Designing a minibinder against a Caenorhabditis SKP1 component POZ domain-containing protein

Target sequence (possibly one domain of the protein): MTICEIKLKFPNSPEPVVLKDKETIKKIPVILRAINIHNIDCETTDTIVKDPIEIPFPFETGQFFFDNILKYKRPAEPLKTKVTEYKEASEKSIEQLKEYMEIAEFMECDDFMRSIAFVLAKKFDKKTDAQIVPHFPASSV

Starting binder: LKNMTKEERKVGMFLLTILFYKHGVPPGPDAKLANSIIDDFADALEKDGQPLVAEFIRSHKIR

In silico complex, binder last:
């Protein structure tokens, strides 16, 4: 069994965080591509990547993402799925959930992104379109 | 389409995904219902001052 250690740098964290879990690494296309650029196959070779991967999100957002990435799958039957199947996400604010969708987009993790979108949809269940749209400003212009 | 930013495209995709989960309409052959949901939401986006996101949303209507 080979060892894999990847450093992750969050903007407001003084020290890089070490990611060691191979199943998590294999689930995240952005991280896997960063490893393979160095021609390293972590399935067959001990891999310790010296240069941190920059993660442009708060540490707490990254922590939530890594804690749940393996278990969150898009709902197979959305009409029958209860929001409590995503218990950890169901306890978060709309603003936190928006950031989780953003890190999911950054990491290219569509199942996680759709899981969070489902939770948001349930929080918006009794809201009108006019009440929903102000939560999603496209203010970069 | 003009210079829609990467952020506007991202917001549009997030909203489409949330919208279809909210209404319980899977992507599929019911174009009439899906297009009506899209139009109503795009109208709300225009009233919120986001006409480029509204245009993005409308571009996903089914012919």
């Amino acid at each position: 069994m080979t060892i894999c250690e990847i450093k992750l740098k969050f903007p407001n964290s003084p020290e890089p965080v070490v990611l060691k879990d191979k199943e998590t690494i294999k689930k995240i296309p952005v991280i896997l591509r960063a490893i393979n650029i160095h021609n390293i196959d972590c399935e067959t070779t001990d891999t310790i990547v010296k240069d941190p991967i920059e993660i442009p999100f708060p540490f707490e957002t990254g922590q939530f993402f890594f804690d749940n990435i393996l278990k969150y799958k898009r709902p197979a039957e959305p009409l029958k799925t209860k929001v409590t199947e995503y218990k950890e996400a169901s306890e978060k604010s709309i603003e936190q959930l928006k950031e989780y969708m953003e890190i999911a987009e950054f990491m290219e993790c569509d199942d996680f992104m759709r899981s969070i979108a489902f939770v948001l949809a349930k929080k918006f269940d009794k809201k009108t379109d006019a009440q929903i749209v102000p939560h999603f400003p496209a203010s970069s212009v | 389409l003009k210079n829609m930013t990467k952020e506007e495209r991202k917001v549009g995709m997030f909203l489409l995904t949330i919208l279809f989960y909210k209404h319980g309409v899977p992507p599929g052959p019911d174009a009439k219902l899906a297009n009506s949901i899209i139009d109503d939401f795009a109208d709300a986006l225009e009233k919120d001052g986001q006409p480029l996101v509204a245009e993005f949303i409308r571009s996903h209507k089914i012919r």

All structures and changes in binding described here were computed, not measured.

1. The first swap was leucine 45 to phenylalanine, in the binder's second helix. Its predicted effect was a looser hold than that of the reference, the best design so far, here the starting binder. Both side chains rested on target Val133, but binder Phe41, Ala44 and Gln50 each lost a contact, while binder His23 gained a hydrogen bond to target Asp129. The larger ring may have displaced its neighbours.

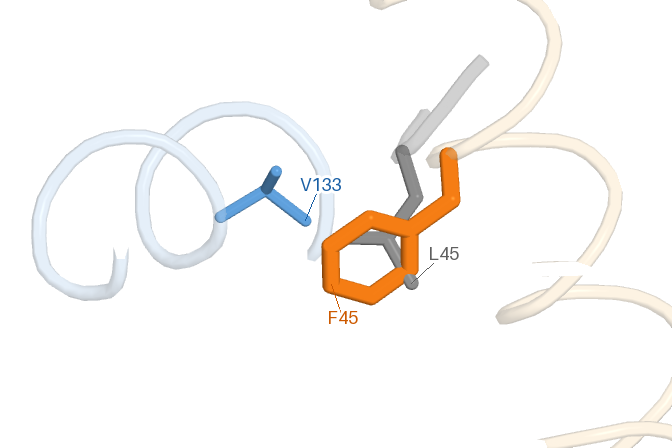
Binder leucine 45 (gray) to phenylalanine (orange), with target Val133 (blue). Each close-up shows one of several predicted models, with close polar atoms joined by dashes; the discussion ignores those that don't recur across predictions.

2. With phenylalanine 14 to leucine in its first helix, the binder was predicted to underperform the reference. The ring had spanned target Met101, Glu102 and Glu105, whereas leucine reached only Met101, probably covering too little of that helix. Binder Lys10 also shifted its salt bridge from target Glu102 to Glu105.

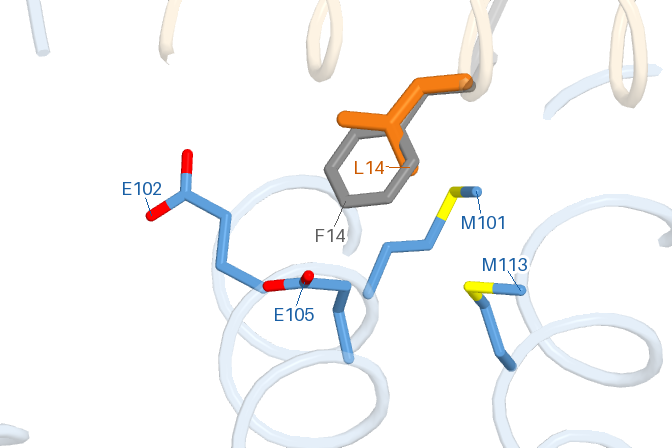
Phenylalanine 14 to leucine, with target Met101, Glu102, Glu105 and Met113.

3. In the binder loop after the first helix, glycine 24 to aspartate left predicted affinity about the same. Glycine had only grazed target Leu79; aspartate packed against it and formed a salt bridge with target Lys122. Exposed charge pairs often add little because water competes for them. The swap was not kept.

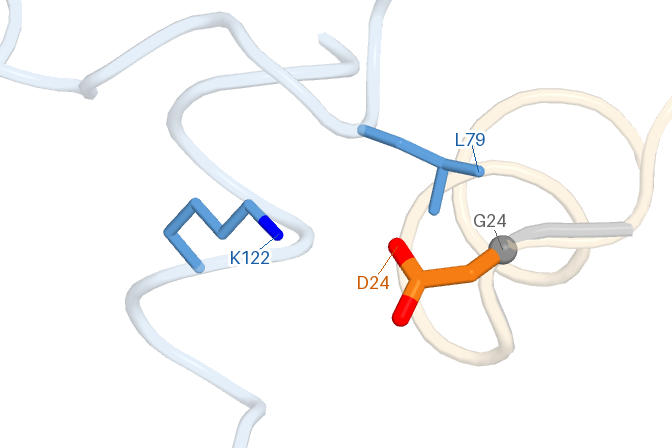
Glycine 24 to aspartate, with target Leu79 and Lys122.

4. This variant carried lysine 10 to tyrosine in the binder's first helix. Modelled binding was diminished. Tyrosine still lay against target Glu105 but could not replace the salt bridge to Glu102, suggesting that this acidic patch suited a positive charge.

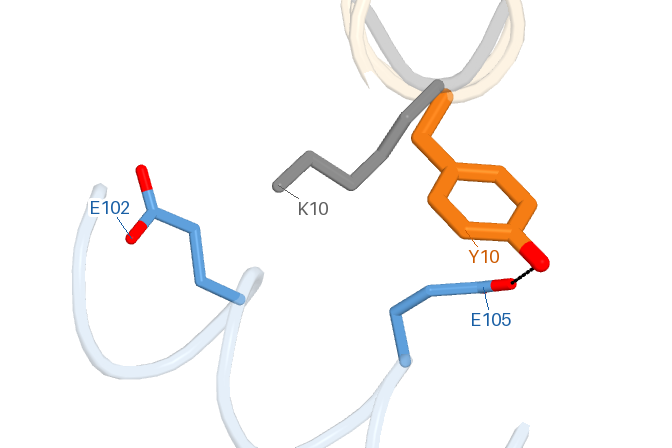
Lysine 10 to tyrosine, with target Glu102 and Glu105.

5. The swap was proline 26 to alanine, in the loop between the binder's first two helices. The predicted hold was tighter. Neither residue touched the target consistently, so contacts did not explain the gain, though removing proline's backbone constraint may have let the loop settle differently. This variant became the reference, carrying Ala26 forward.

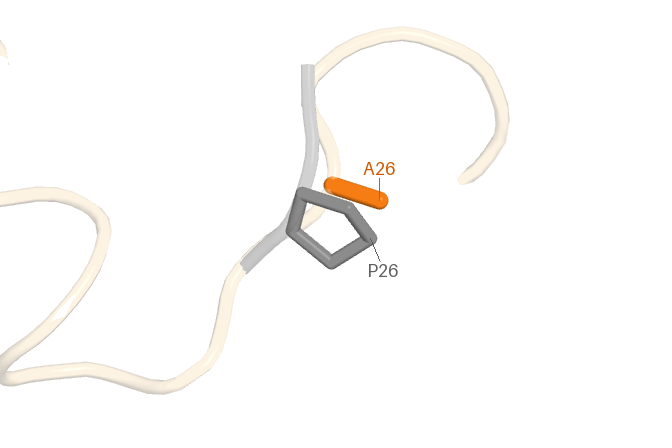
Proline 26 to alanine, with no target residue near enough to draw.

6. With phenylalanine 41 to tyrosine in its second helix, the binder was expected to fall far short of the reference. Phenylalanine had contacted target Asp129, Ile132 and Val133; tyrosine kept only Asp129. Its hydroxyl probably fitted poorly beside the two hydrophobic residues. Binder Asp40 also came near target Asp129, a possible source of repulsion.

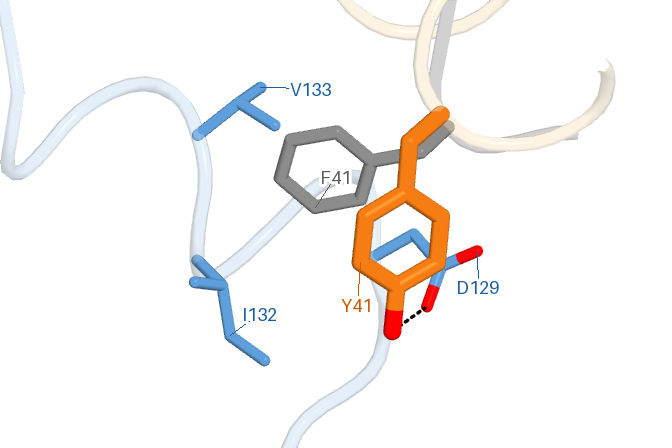
Phenylalanine 41 to tyrosine, with target Asp129, Ile132 and Val133.

7. Repeated in the binder that now carried Ala26, phenylalanine 14 to leucine greatly decreased predicted affinity. Leucine kept target Met101 and reached Phe136, but again gave up Glu102 and Glu105, while binder Ile18 lost its contact with target Met101. The new contact apparently could not offset the poorer coverage of the helix.

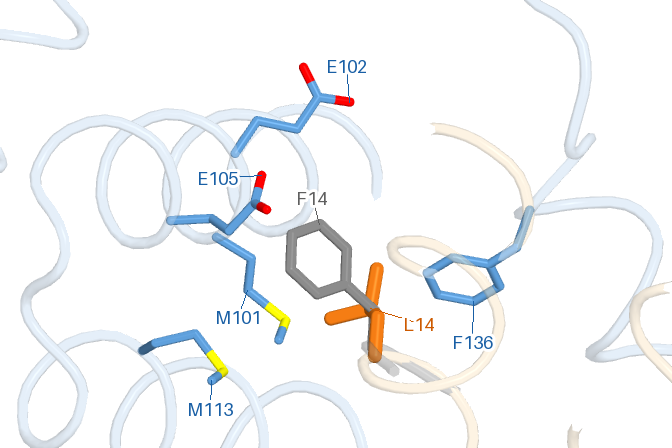
Phenylalanine 14 to leucine, with target Met101, Glu102, Glu105, Met113 and Phe136.

8. Here the swap was glutamate 8 to serine, early in the binder's first helix. Computed binding was weakened. Glutamate had rested against target Ala138, which serine scarcely reached. With no salt bridge involved, side-chain length seemed the likelier cause.

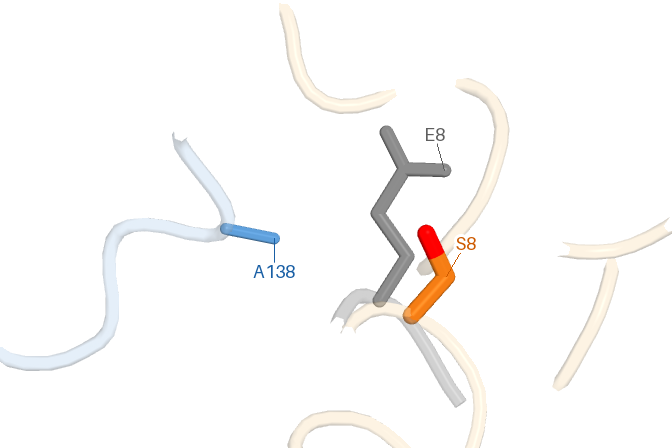
Glutamate 8 to serine, with target Ala138.

9. Arginine 63 to glutamine changed the binder's last residue. The predicted result was a looser hold. The swap removed a positive charge, but neither side chain had a lasting partner on the target, so the contacts left the loss unexplained.

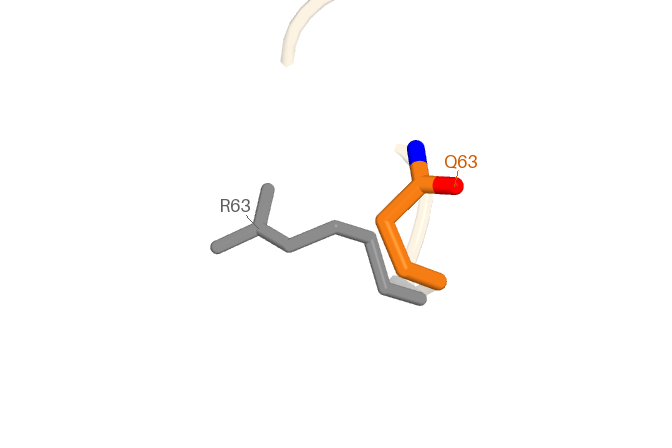
Arginine 63 to glutamine, with no target residue near enough to draw.

10. With aspartate 48 to methionine in its second helix, the binder was predicted to trail the reference by a wide margin. Methionine touched target Val133 as aspartate had, but binder Phe41 lost target Ile132 and binder Ala44 lost target Asp129. Although a hydrophobic side chain might seem to suit valine, this longer one appeared to disturb the packing along the helix.

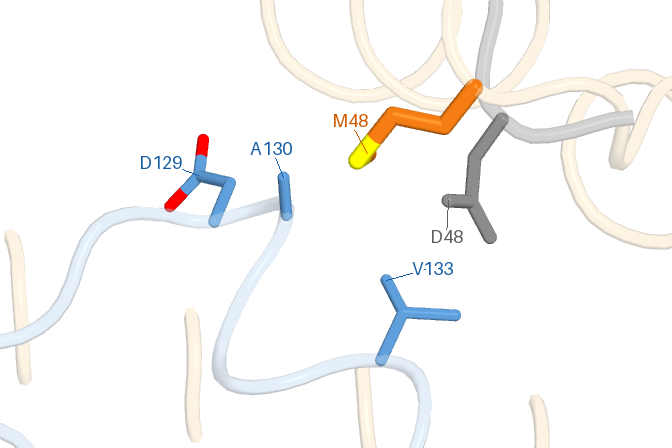
Aspartate 48 to methionine, with the old binder overlaid on the new pose beside target Asp129, Ala130 and Val133.

11. At the same binder position, aspartate 48 to glutamate decreased modelled affinity. The contact with target Val133 persisted and no others changed, leaving no clear cause. Glutamate kept the negative charge and added length, which, as with methionine, may have been hard to accommodate.

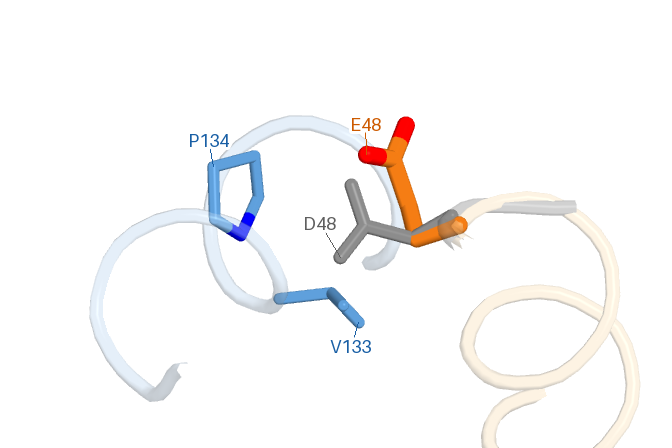
Aspartate 48 to glutamate, with target Val133 and Pro134.

12. This variant introduced alanine 44 to valine in the binder's second helix. Predicted binding was reduced. Alanine had touched only target Asp129, while valine also met Ala130 and Val133. More contact need not mean a better fit: branched valine may have crowded the site, and it generally favors helices less than alanine does.

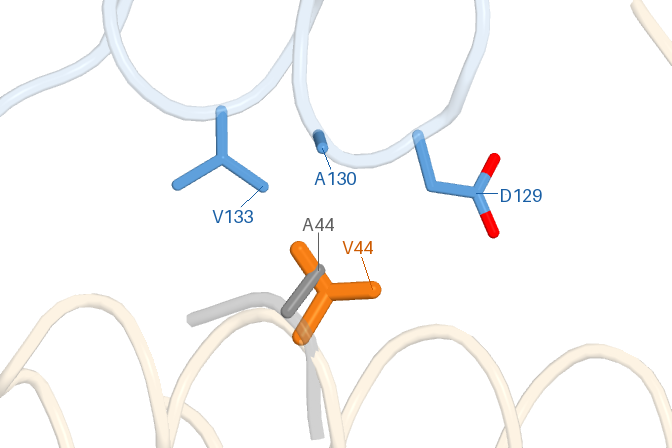
Alanine 44 to valine, with target Asp129, Ala130 and Val133.

13. The swap was aspartate 40 to lysine, also in the binder's second helix. The computed hold was looser. Reversing a charge near target Asp129 might have offered a salt bridge, but none formed, and both side chains merely brushed that residue. Binder Phe14 gained target Met113, so the contacts did not account for the decline.

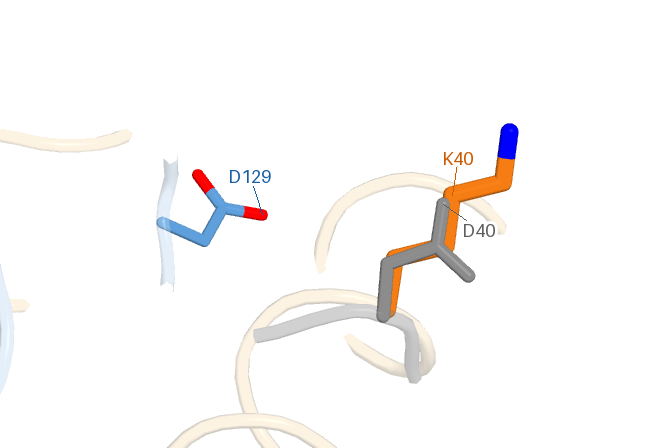
Aspartate 40 to lysine, with target Asp129.

14. With aspartate 48 to asparagine, the binder was predicted to outbind the reference by a wide margin. Asparagine kept target Val133 and added Pro134. Unlike methionine or glutamate, it removed the charge while preserving the size, which plausibly suited this nonpolar spot. Elsewhere, binder Ala44 reached target Val133, binder Ala26 settled on target Pro78, and the backbone of binder Pro27 hydrogen-bonded to target Arg114. These gains apparently outweighed the loss of binder Lys22's contact with target Ala121 and binder Gln50's hydrogen bond to target Ala138. This variant, with Ala26 and Asn48, became the reference.

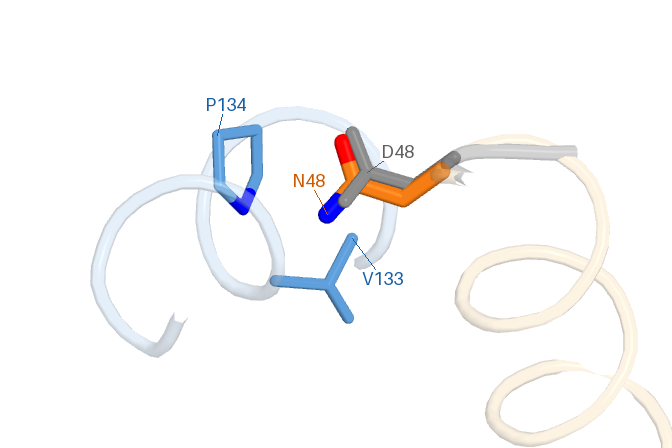
Aspartate 48 to asparagine, with target Val133 and Pro134.

15. In the binder's first helix, glutamate 8 to aspartate sharply lowered predicted affinity. Aspartate kept the charge but lost target Ala138 and only skimmed Ser139, pointing, as serine had, to a need for length. Binder Gln50 gained packing against target Pro137 and Ala138, but the newly acquired contacts of binder Ala26, Pro27 and Ala44 disappeared.

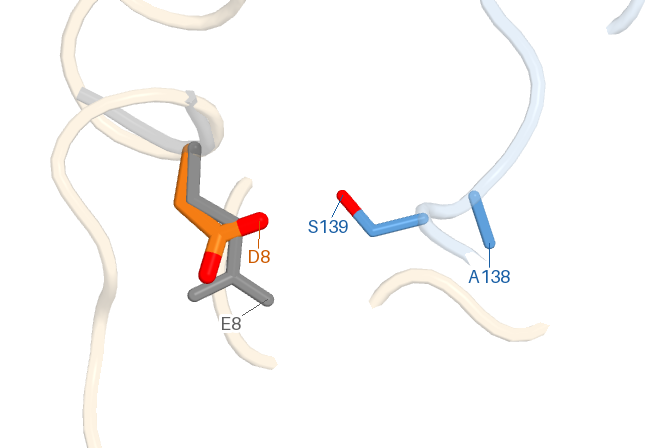
Glutamate 8 to aspartate, with target Ala138 and Ser139.

16. Here the binder's loop carried proline 27 to glutamate. Modelled binding was greatly diminished. The backbone hydrogen bond to target Arg114 vanished, and glutamate found no stable partner. Binder Val11, Ala26 and Ala44 also lost target Phe136, Pro78 and Val133, respectively. Proline's rigidity may have held this stretch of backbone in position.

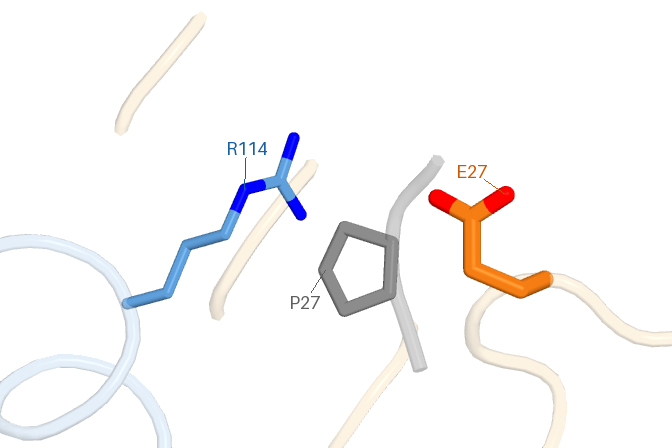
Proline 27 to glutamate, with the old binder overlaid on the new pose beside target Arg114.

17. The swap was phenylalanine 41 to glutamine, in the binder's second helix. The predicted hold was far looser. Glutamine lost target Ile132 and made only glancing contact with Asp129 and Val133, while the binder's loop let go of target Pro78 and Arg114. Together with the tyrosine result, this suggested that the site favored a wholly nonpolar side chain.

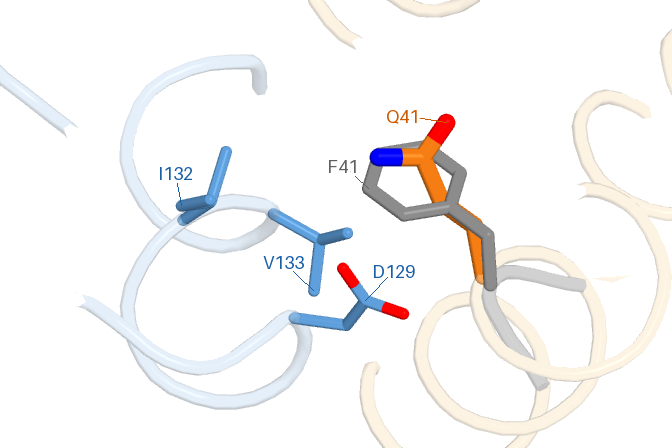
Phenylalanine 41 to glutamine, with target Asp129, Ile132 and Val133.

18. With phenylalanine 14 to methionine, the binder was expected to track the reference closely. Methionine kept target Met101 and Glu102 and traded Glu105 and Met113 for Lys98 and Phe136. Target Glu102 lost both its salt bridge with binder Lys10 and its closeness to the like-charged binder Glu7, changes that may have offset each other. Long, flexible methionine seemed to supply the reach that leucine lacked, but the swap was not kept.

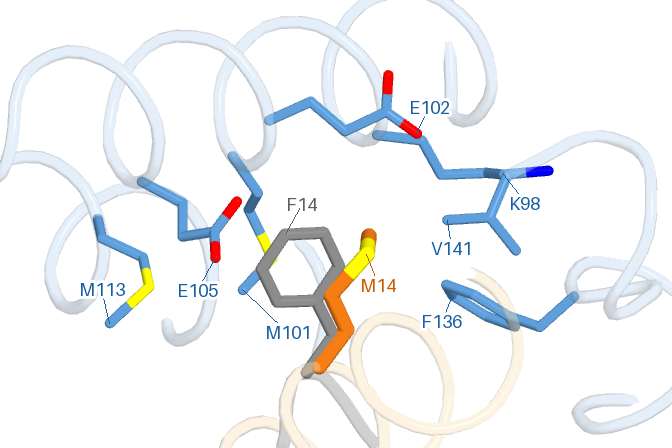
Phenylalanine 14 to methionine, with target Lys98, Met101, Glu102, Glu105, Met113, Phe136 and Val141.

The best design was variant 14, combining proline 26 to alanine with aspartate 48 to asparagine. It was predicted to bind far better than the starting binder, with a confidently modelled interface.

Final binder: LKNMTKEERKVGMFLLTILFYKHGVAPGPDAKLANSIIDDFADALEKNGQPLVAEFIRSHKIR

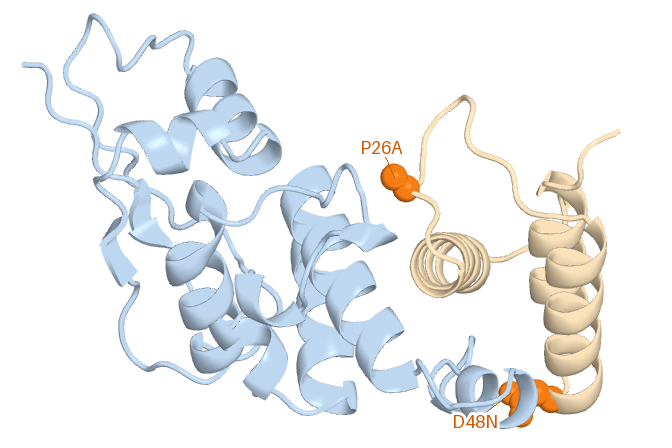
The final complex, with the target pale blue, the binder pale orange, and the swapped side chains Ala26 and Asn48 as orange spheres.

Against this target, the predictions favor a hydrophobic face on the binder's first helix. Binder Ile18 and Tyr21, never varied, packed broadly around target Ala117, while binder Val11 and Leu15 covered target Phe136. Binder position 14 did best with a far-reaching nonpolar side chain, phenylalanine or methionine, over target Met101. Nearby, the models preferred positive binder Lys10 beside target Glu102, and the full length of binder Glu8 against target Ala138.

On the binder's second helix, the predictions favor a close fit to target Asp129 through Pro134: nonpolar phenylalanine at 41, small alanine at 44, leucine at 45 and short, neutral asparagine at 48. In the binder's loop, they favor alanine at 26 but proline at 27. They argue against polar groups at binder position 41, extra bulk at 44, 45 or 48, and shorter side chains at 8 or 14, and against assuming that a residue with little target contact, such as binder Asp40 or Arg63, is free to change.